Scientist: What surface does the binder cover on this actinomycete transglutaminase superfamily protein?

Target: MNLFRVAVLVLRCRTRSTEELFGQAAATPVARRTPAQPAATSVRRARAVQRLLCGFHNPLRENAVVALALRATGHPADLVVGCEPVPISGGRRLFSWLEVAGRTEGTTLPAPAFYPELWRFPAS

Starting binder: SREELLRALREELRAFLEVARSNPDSLSDSSYESPEEAERAIEAAEVILENPESFVDMVRSARRRGADPGKVLKFLIALARESRREREEA

Predicted structure:
């Protein structure tokens, strides 16, 4: 998967709500191809392209787009949604990350240790 | 079909709202620890009812997996609350 195809995906996702992106993650299978690069490299590239073209987004939306990009390259990326364990003003916030082949991606925190899993969109 | 899923989602949300409005204390998990959280869940459910099409692909996937309908509904409500908060903070 070249950077042009990642950019097209990112731009197509730009106008979608977080709910629509999650629906797309629920419906999108992993492409039948061998990934050309490690999952961590693909995550960094997709995030870089997204931030360059669209600016910063919150983790929920950003990781949904990254999951779709990884699946398009052949990586079996699960999109995982967790919630804060303790309510903060306005209720518990949601957070998201990726799991690829049992490894956590798309966050600098050990997110499974901090955020109980609420929902998962498996790569199928 | 897509229309059947939308109808079912609307029915579940209306049932949730009927119970929640008439009996707020019956909202029984840690997600609704206060009356204020219960009211936000009601508001989020109303938002989903206004545009259920944005949630239908998630419902379809969850049904294929045999997911518990109550857990699906709670997740959709939590997502709608978070999405609304994001728009307000932007």
């Amino acid at each position: 998967m070249n950077l042009f195809r990642v950019a097209v995906l990112v731009l197509r996702c730009r106008t979608r709500s977080t709910e629509e992106l999650f629906g797309q993650a629920a419906a999108t299978p992993v492409a039948r191809r061998t990934p050309a690069q490690p999952a961590a490299t693909s995550v960094r590239r997709a995030r870089a392209v997204q931030r360059l073209l669209c600016g910063f987004h919150n983790p929920l939306r950003e990781n949904a787009v990254v999951a779709l990009a990884l699946r398009a390259t052949g990586h079996p990326a699960d999109l995982v949604v967790g919630c804060e364990p303790v309510p903060i003003s306005g209720g518990r916030r949601l957070f998201s990350w990726l799991e690829v082949a049992g490894r956590t991606e798309g966050t600098t925190l050990p997110a499974p240790a901090f955020y109980p899993e609420l929902w998962r969109f498996p790569a199928s | 079909s897509r229309e059947e899923l939308l109808r079912a989602l609307r029915e579940e949300l209306r049932a949730f709202l009927e119970v929640a409005r008439s009996n707020p204390d019956s909202l029984s998990d840690s997600s609704y620890e206060s009356p204020e959280e219960a009211e936000r869940a009601i508001e989020a459910a109303e938002v989903i009812l206004e545009n259920p099409e944005s949630f239908v692909d998630m419902v379809r996937s969850a049904r294929r997996r045999g997911a518990d309908p109550g857990k699906v509904l709670k997740f959709l409500i939590a997502l709608a609350r978070e999405s609304r908060r994001e728009r307000e903070e932007a």

Colleague: A hydrophobic patch around the target's F22, W119 and F121, bordered by charged E19 and R93. Structures and outcomes here are all computed, with no laboratory measurement.

Scientist: Characterise the binding outcome of the first trial, changing the binder by E37D, S61V and F75P.

Colleague: Predicted binding is severely impaired, with no reliable pose. In the binder's fifth helix, F75 rests against the target's F22, V81, L118, W119 and F121. Proline removes that ring and disrupts helices, probably mattering more than the other changes.

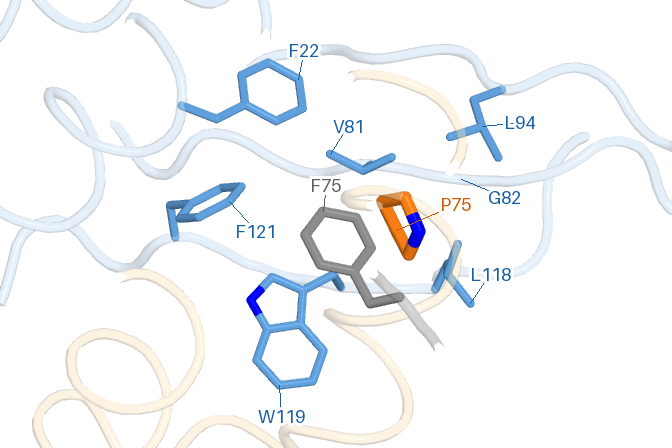
F75P overlaid on the earlier pose near F22, W119 and F121, with the old side chain gray, the new orange and target residues blue. Here and below, any dashes link polar atoms that lie close in one sampled model; the text follows the consensus of the predictions, so the two can differ.

Scientist: After F75Y and E86N, does it bind more or less avidly?

Colleague: Far less, the prediction suggests, and placement becomes uncertain. Tyrosine may bury a hydroxyl in the greasy patch, but E86's hydrogen bond to the target's N58 is also at stake.

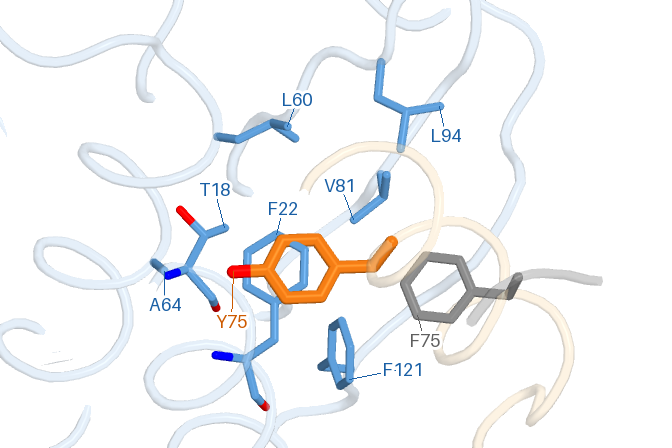
F75Y overlaid on the earlier pose near target F22, L60 and V81.

Scientist: Predict how F55Y and M58I shift affinity.

Colleague: Sharply upward, in the prediction, making this the baseline. Both lie in the fourth helix. Y55 still meets the target's E19, while I58 keeps F22 and F121 but leaves E19. Stiffer isoleucine may suit those rings, and tyrosine the polar rim, though neither change is isolated.

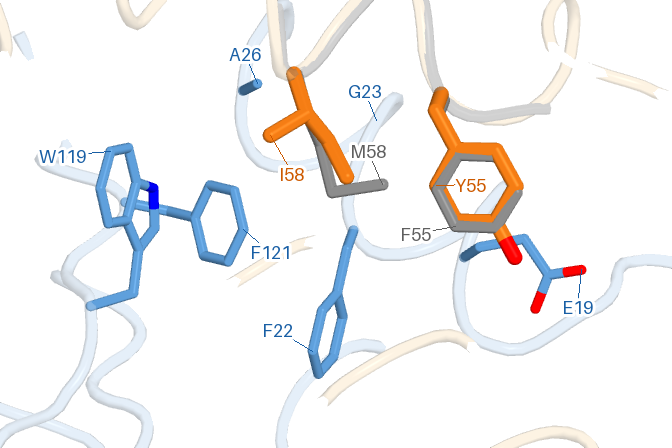
M58I and F55Y beside target E19, F22 and F121.

Scientist: Summarise the binding consequence of A67M with F75A.

Colleague: Greatly reduced predicted binding, without a credible pose. Loop residue A67 only grazes the target's W119, so the likelier cause is the hollow left by removing F75's ring.

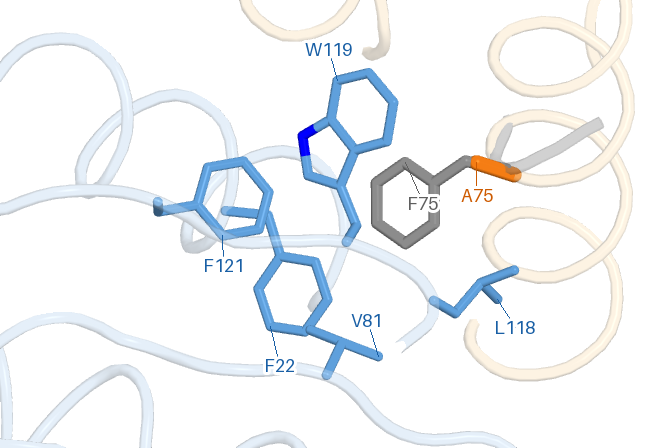
F75A overlaid on the earlier pose near target F22, W119 and F121.

Scientist: Characterise the outcome of S30M, S54P and V72L.

Colleague: Predicted binding is essentially unchanged, so the baseline stays. Position 30 remains off the interface, P54 sits closer against the target's E19, and L72 meets W119 as valine does. Added contacts elsewhere bring no clear benefit.

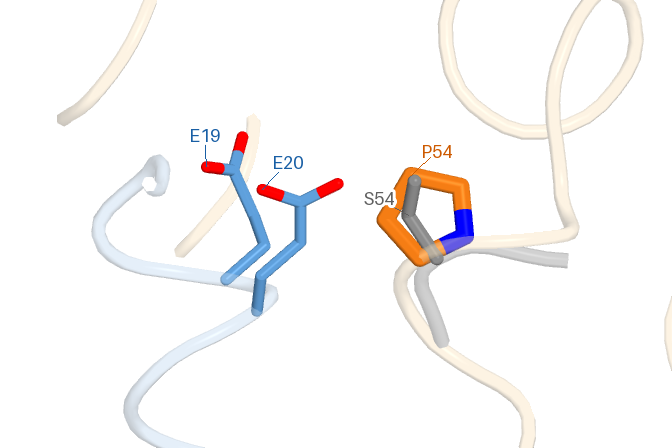
S54P beside target E19 and E20.

Scientist: Is binding more or less avid after F75I and L79M?

Colleague: Much less, by prediction, with no dependable pose. In the baseline, both positions touch the target's F22. The replacements stay hydrophobic, suggesting that shape matters too.

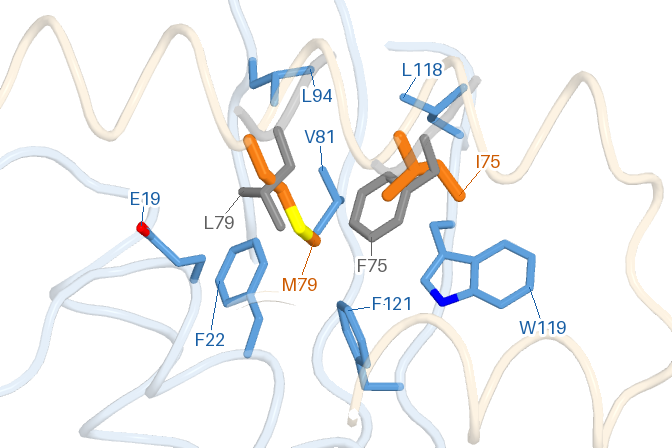
F75I and L79M near target E19, F22 and W119.

Scientist: Which way do D57P, F75L and E89R move affinity?

Colleague: Downward; it likely drops. Of F75's target partners, leucine keeps only W119, and R89 loses the salt bridge to the target's R93. P57 still touches G23 but may strain its helix.

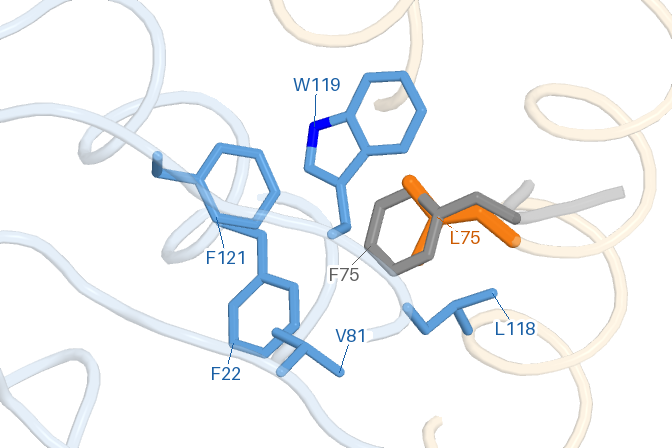
F75L near target F22, W119 and F121.

Scientist: Summarise the consequence of F75Y, E82R and E86W.

Colleague: Predicted binding falls steeply, and the pose is unresolved. Besides adding the hydroxyl, this removes acids that pair with the target's R93 and hydrogen-bond to T18 and N58. Any of these could contribute.

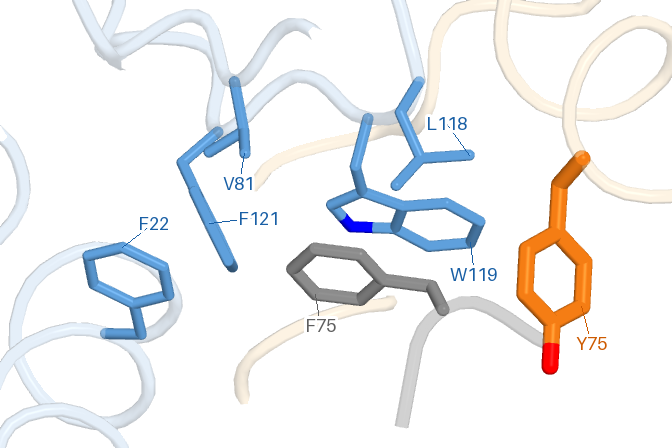
F75Y overlaid on the earlier pose near target F22, V81 and F121.

Scientist: Characterise the outcome of L79I, E86T and E89L.

Colleague: Impaired binding is predicted. I79 retains the target's E19 and F22, but shorter T86 keeps N58 while losing T18, and L89 cannot pair with R93. The lost polar links may explain it.

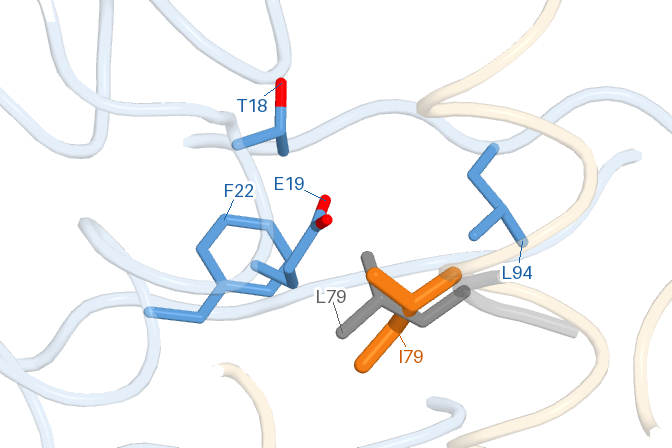
L79I beside target T18, E19 and F22.

Scientist: After S54R and L79F, is binding more or less avid?

Colleague: Less avid, the prediction says. R54 leans on the target's E19, and F79 additionally reaches T18 and L60. Yet the binder's F75 loses F22, and its S83 loses a hydrogen bond to E19, so the larger ring may crowd its neighbours.

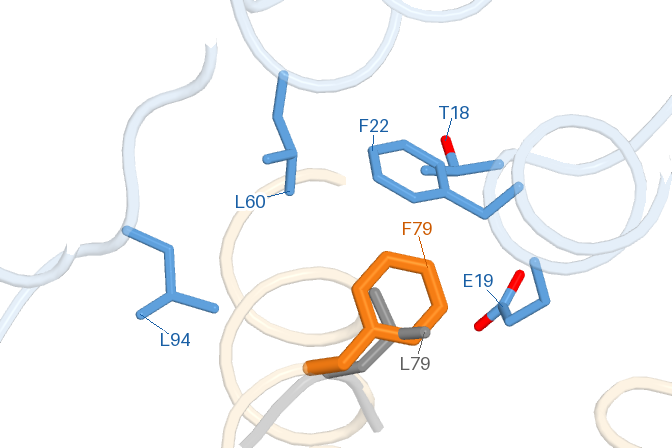
L79F among target T18, E19, F22 and L60.

Scientist: Predict the affinity shift from E37L, A67R and L79E.

Colleague: Likely far downward, with no trustworthy placement. E37 and A67 only brush the target, whereas L79 lies against its F22 and E19. Glutamate there would plausibly bury a charge beside another acid.

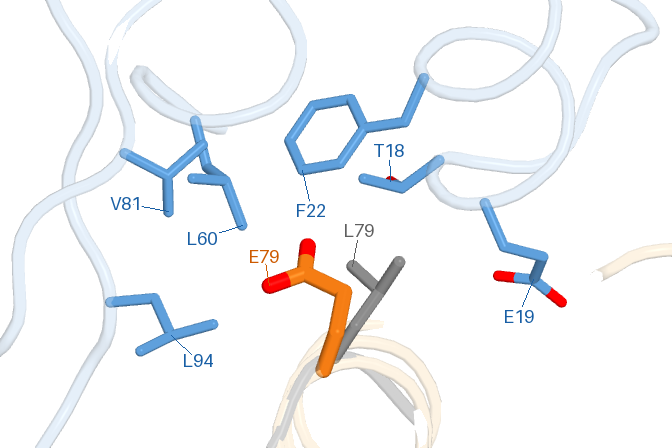
L79E overlaid on the earlier pose near target E19 and F22.

Scientist: Summarise the consequence of E37I with E82R.

Colleague: Strongly reduced predicted binding. I37 gives up only a faint contact. R82 hydrogen-bonds to the target's N58, but loses glutamate's salt bridge to R93 and hydrogen bond to the L94 backbone. The binder's R87 and E89 lose their salt bridges too, suggesting that charge reversal unsettles this helix.

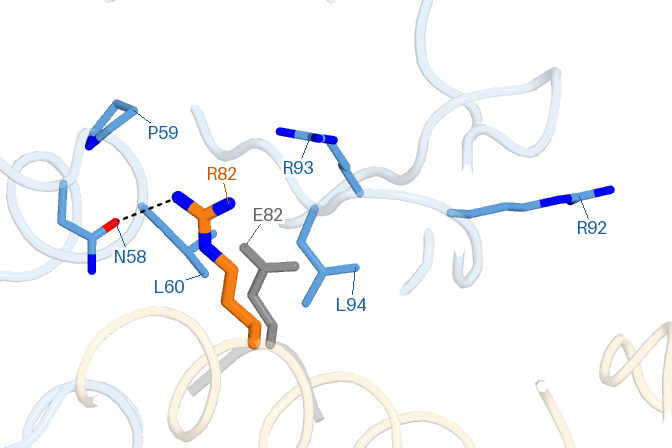
E82R near target N58, R93 and L94.

Scientist: Characterise the outcome of A62L, R65A and A67L.

Colleague: Heavily impaired, according to the prediction. Both leucines touch the target's W119, but A65 no longer reaches P122, while the binder's V72 loses W119 and F75 loses L118. Extra bulk may wedge the surfaces apart.

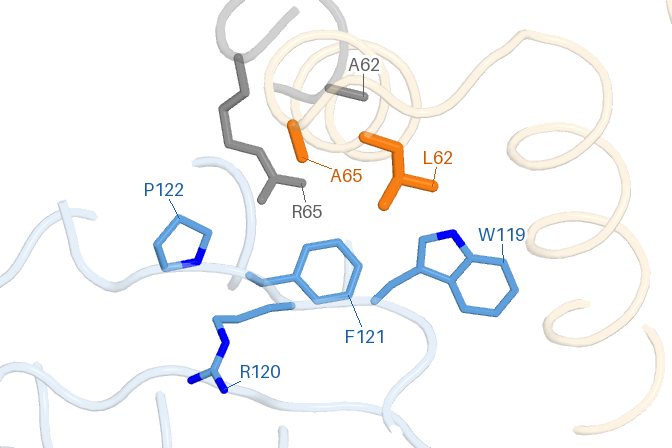
A62L and R65A near target W119 and P122.

Scientist: More or less avid after Y55K and R65Y?

Colleague: Far less avid in the model, which finds no convincing pose. The original side chains rest against the target's E19 and P122, respectively. Lysine might seem to suit E19, and the contacts don't reveal which change hurts.

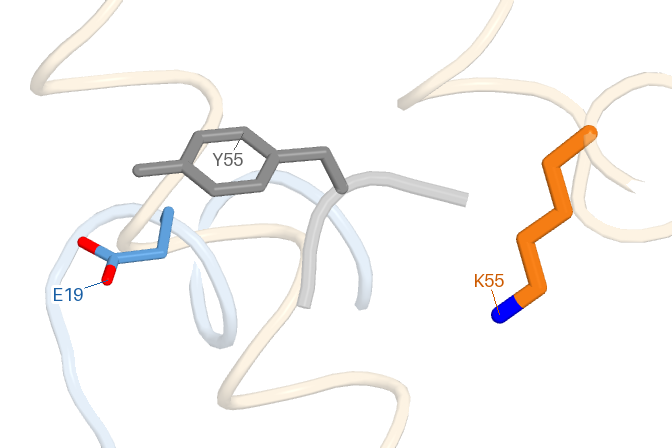
Y55K overlaid on the earlier pose beside target E19.

Scientist: Predict the direction for F75L, E82M and E89G.

Colleague: Steeply downward is the expectation, with placement uncertain. The earlier F75L variant holds a pose; this one removes both acids that pair with the target's R93, probably compounding the missing ring.

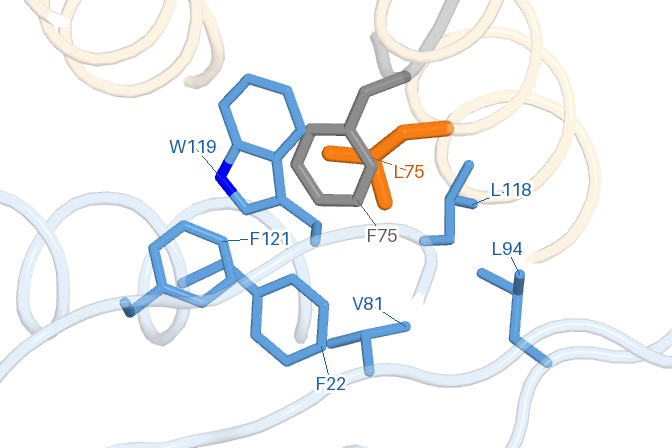
F75L near target F22, L94 and W119.

Scientist: Summarise the consequence of F75Y, A78Y and R87F.

Colleague: Predicted binding is greatly reduced, and no pose is well supported. A78 sits against the target's L94, perhaps leaving little room for tyrosine, and phenylalanine cannot replace R87's salt bridge to E19. F75Y again has company, so its own effect stays unknown.

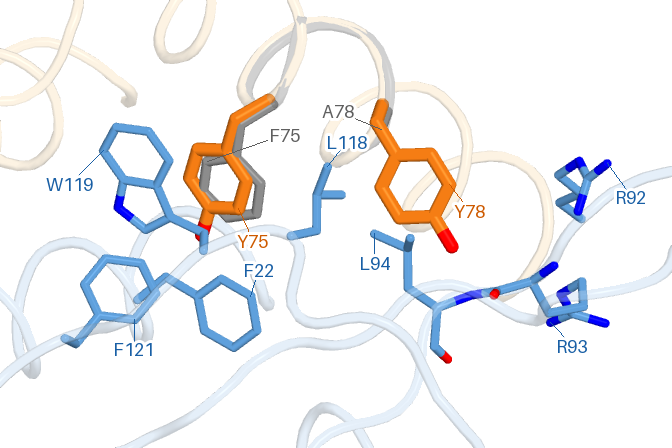
F75Y and A78Y overlaid on the earlier pose near target F22 and L94.

Scientist: Characterise the outcome of S54P, D57N and V72L.

Colleague: Improved binding is predicted, and this becomes the baseline. P54 meets the target's E19, L72 keeps W119, and N57 reaches A27 as well as G23. S54P and V72L make little difference alongside S30M, which points to D57N, at least in this combination. Shedding a negative charge near the target's E19 and E20 may help.

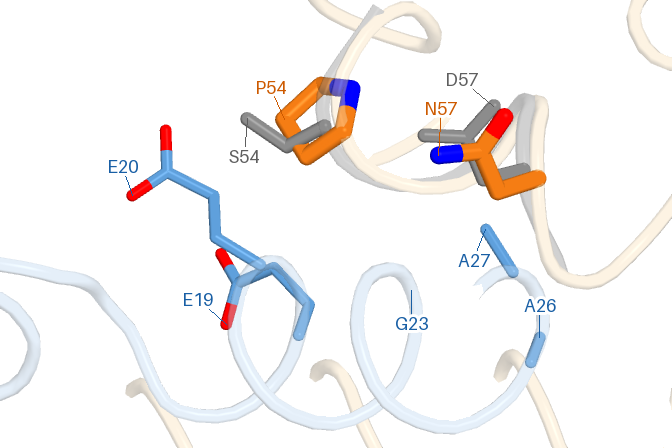
D57N and S54P near target E19, G23 and A27.

Scientist: After S26A and R40E, is binding more or less avid?

Colleague: Apparently neither; predicted binding is about the same, and the baseline stands. Position 26 stays off the interface, and E40 merely skims the target's G90.

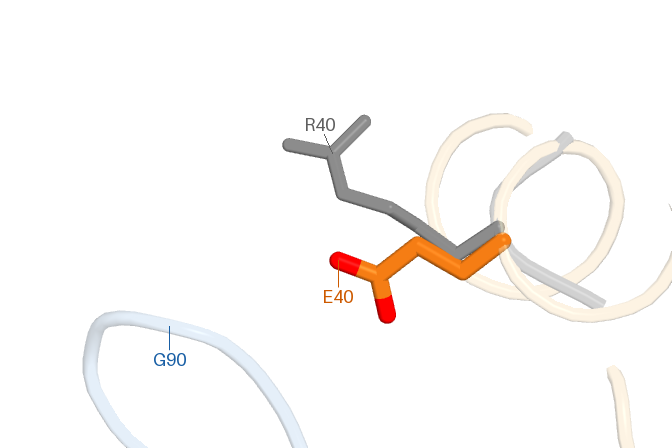
R40E near target G90.

Scientist: Which design is best overall?

Colleague: The one carrying S54P, F55Y, D57N, M58I and V72L, predicted to bind far better than the start.

Final binder: SREELLRALREELRAFLEVARSNPDSLSDSSYESPEEAERAIEAAEVILENPEPYVNIVRSARRRGADPGKLLKFLIALARESRREREEA

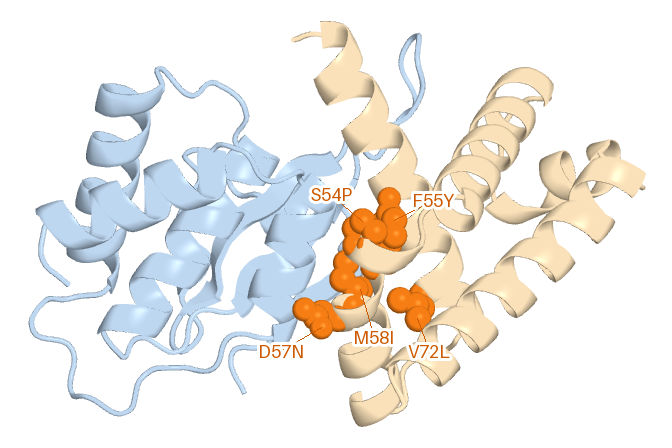
The final complex, target pale blue and binder pale orange, with changed side chains as orange spheres.

Scientist: What does this target want from a binder?

Colleague: The predictions favor phenylalanine at binder position 75, flanked by I58 and L79, over the target's hydrophobic patch. Every variant replacing F75 fares worse, though always with other changes. They also favor Y55 and neutral N57 at the rim, acids at 82 and 89 facing the target's R93, E86 reaching its T18 and N58, and R87 pairing with its E19. The trials argue against positive charge facing R93, charge or extra bulk at 79, and enlarging 62 and 67 together while shortening R65.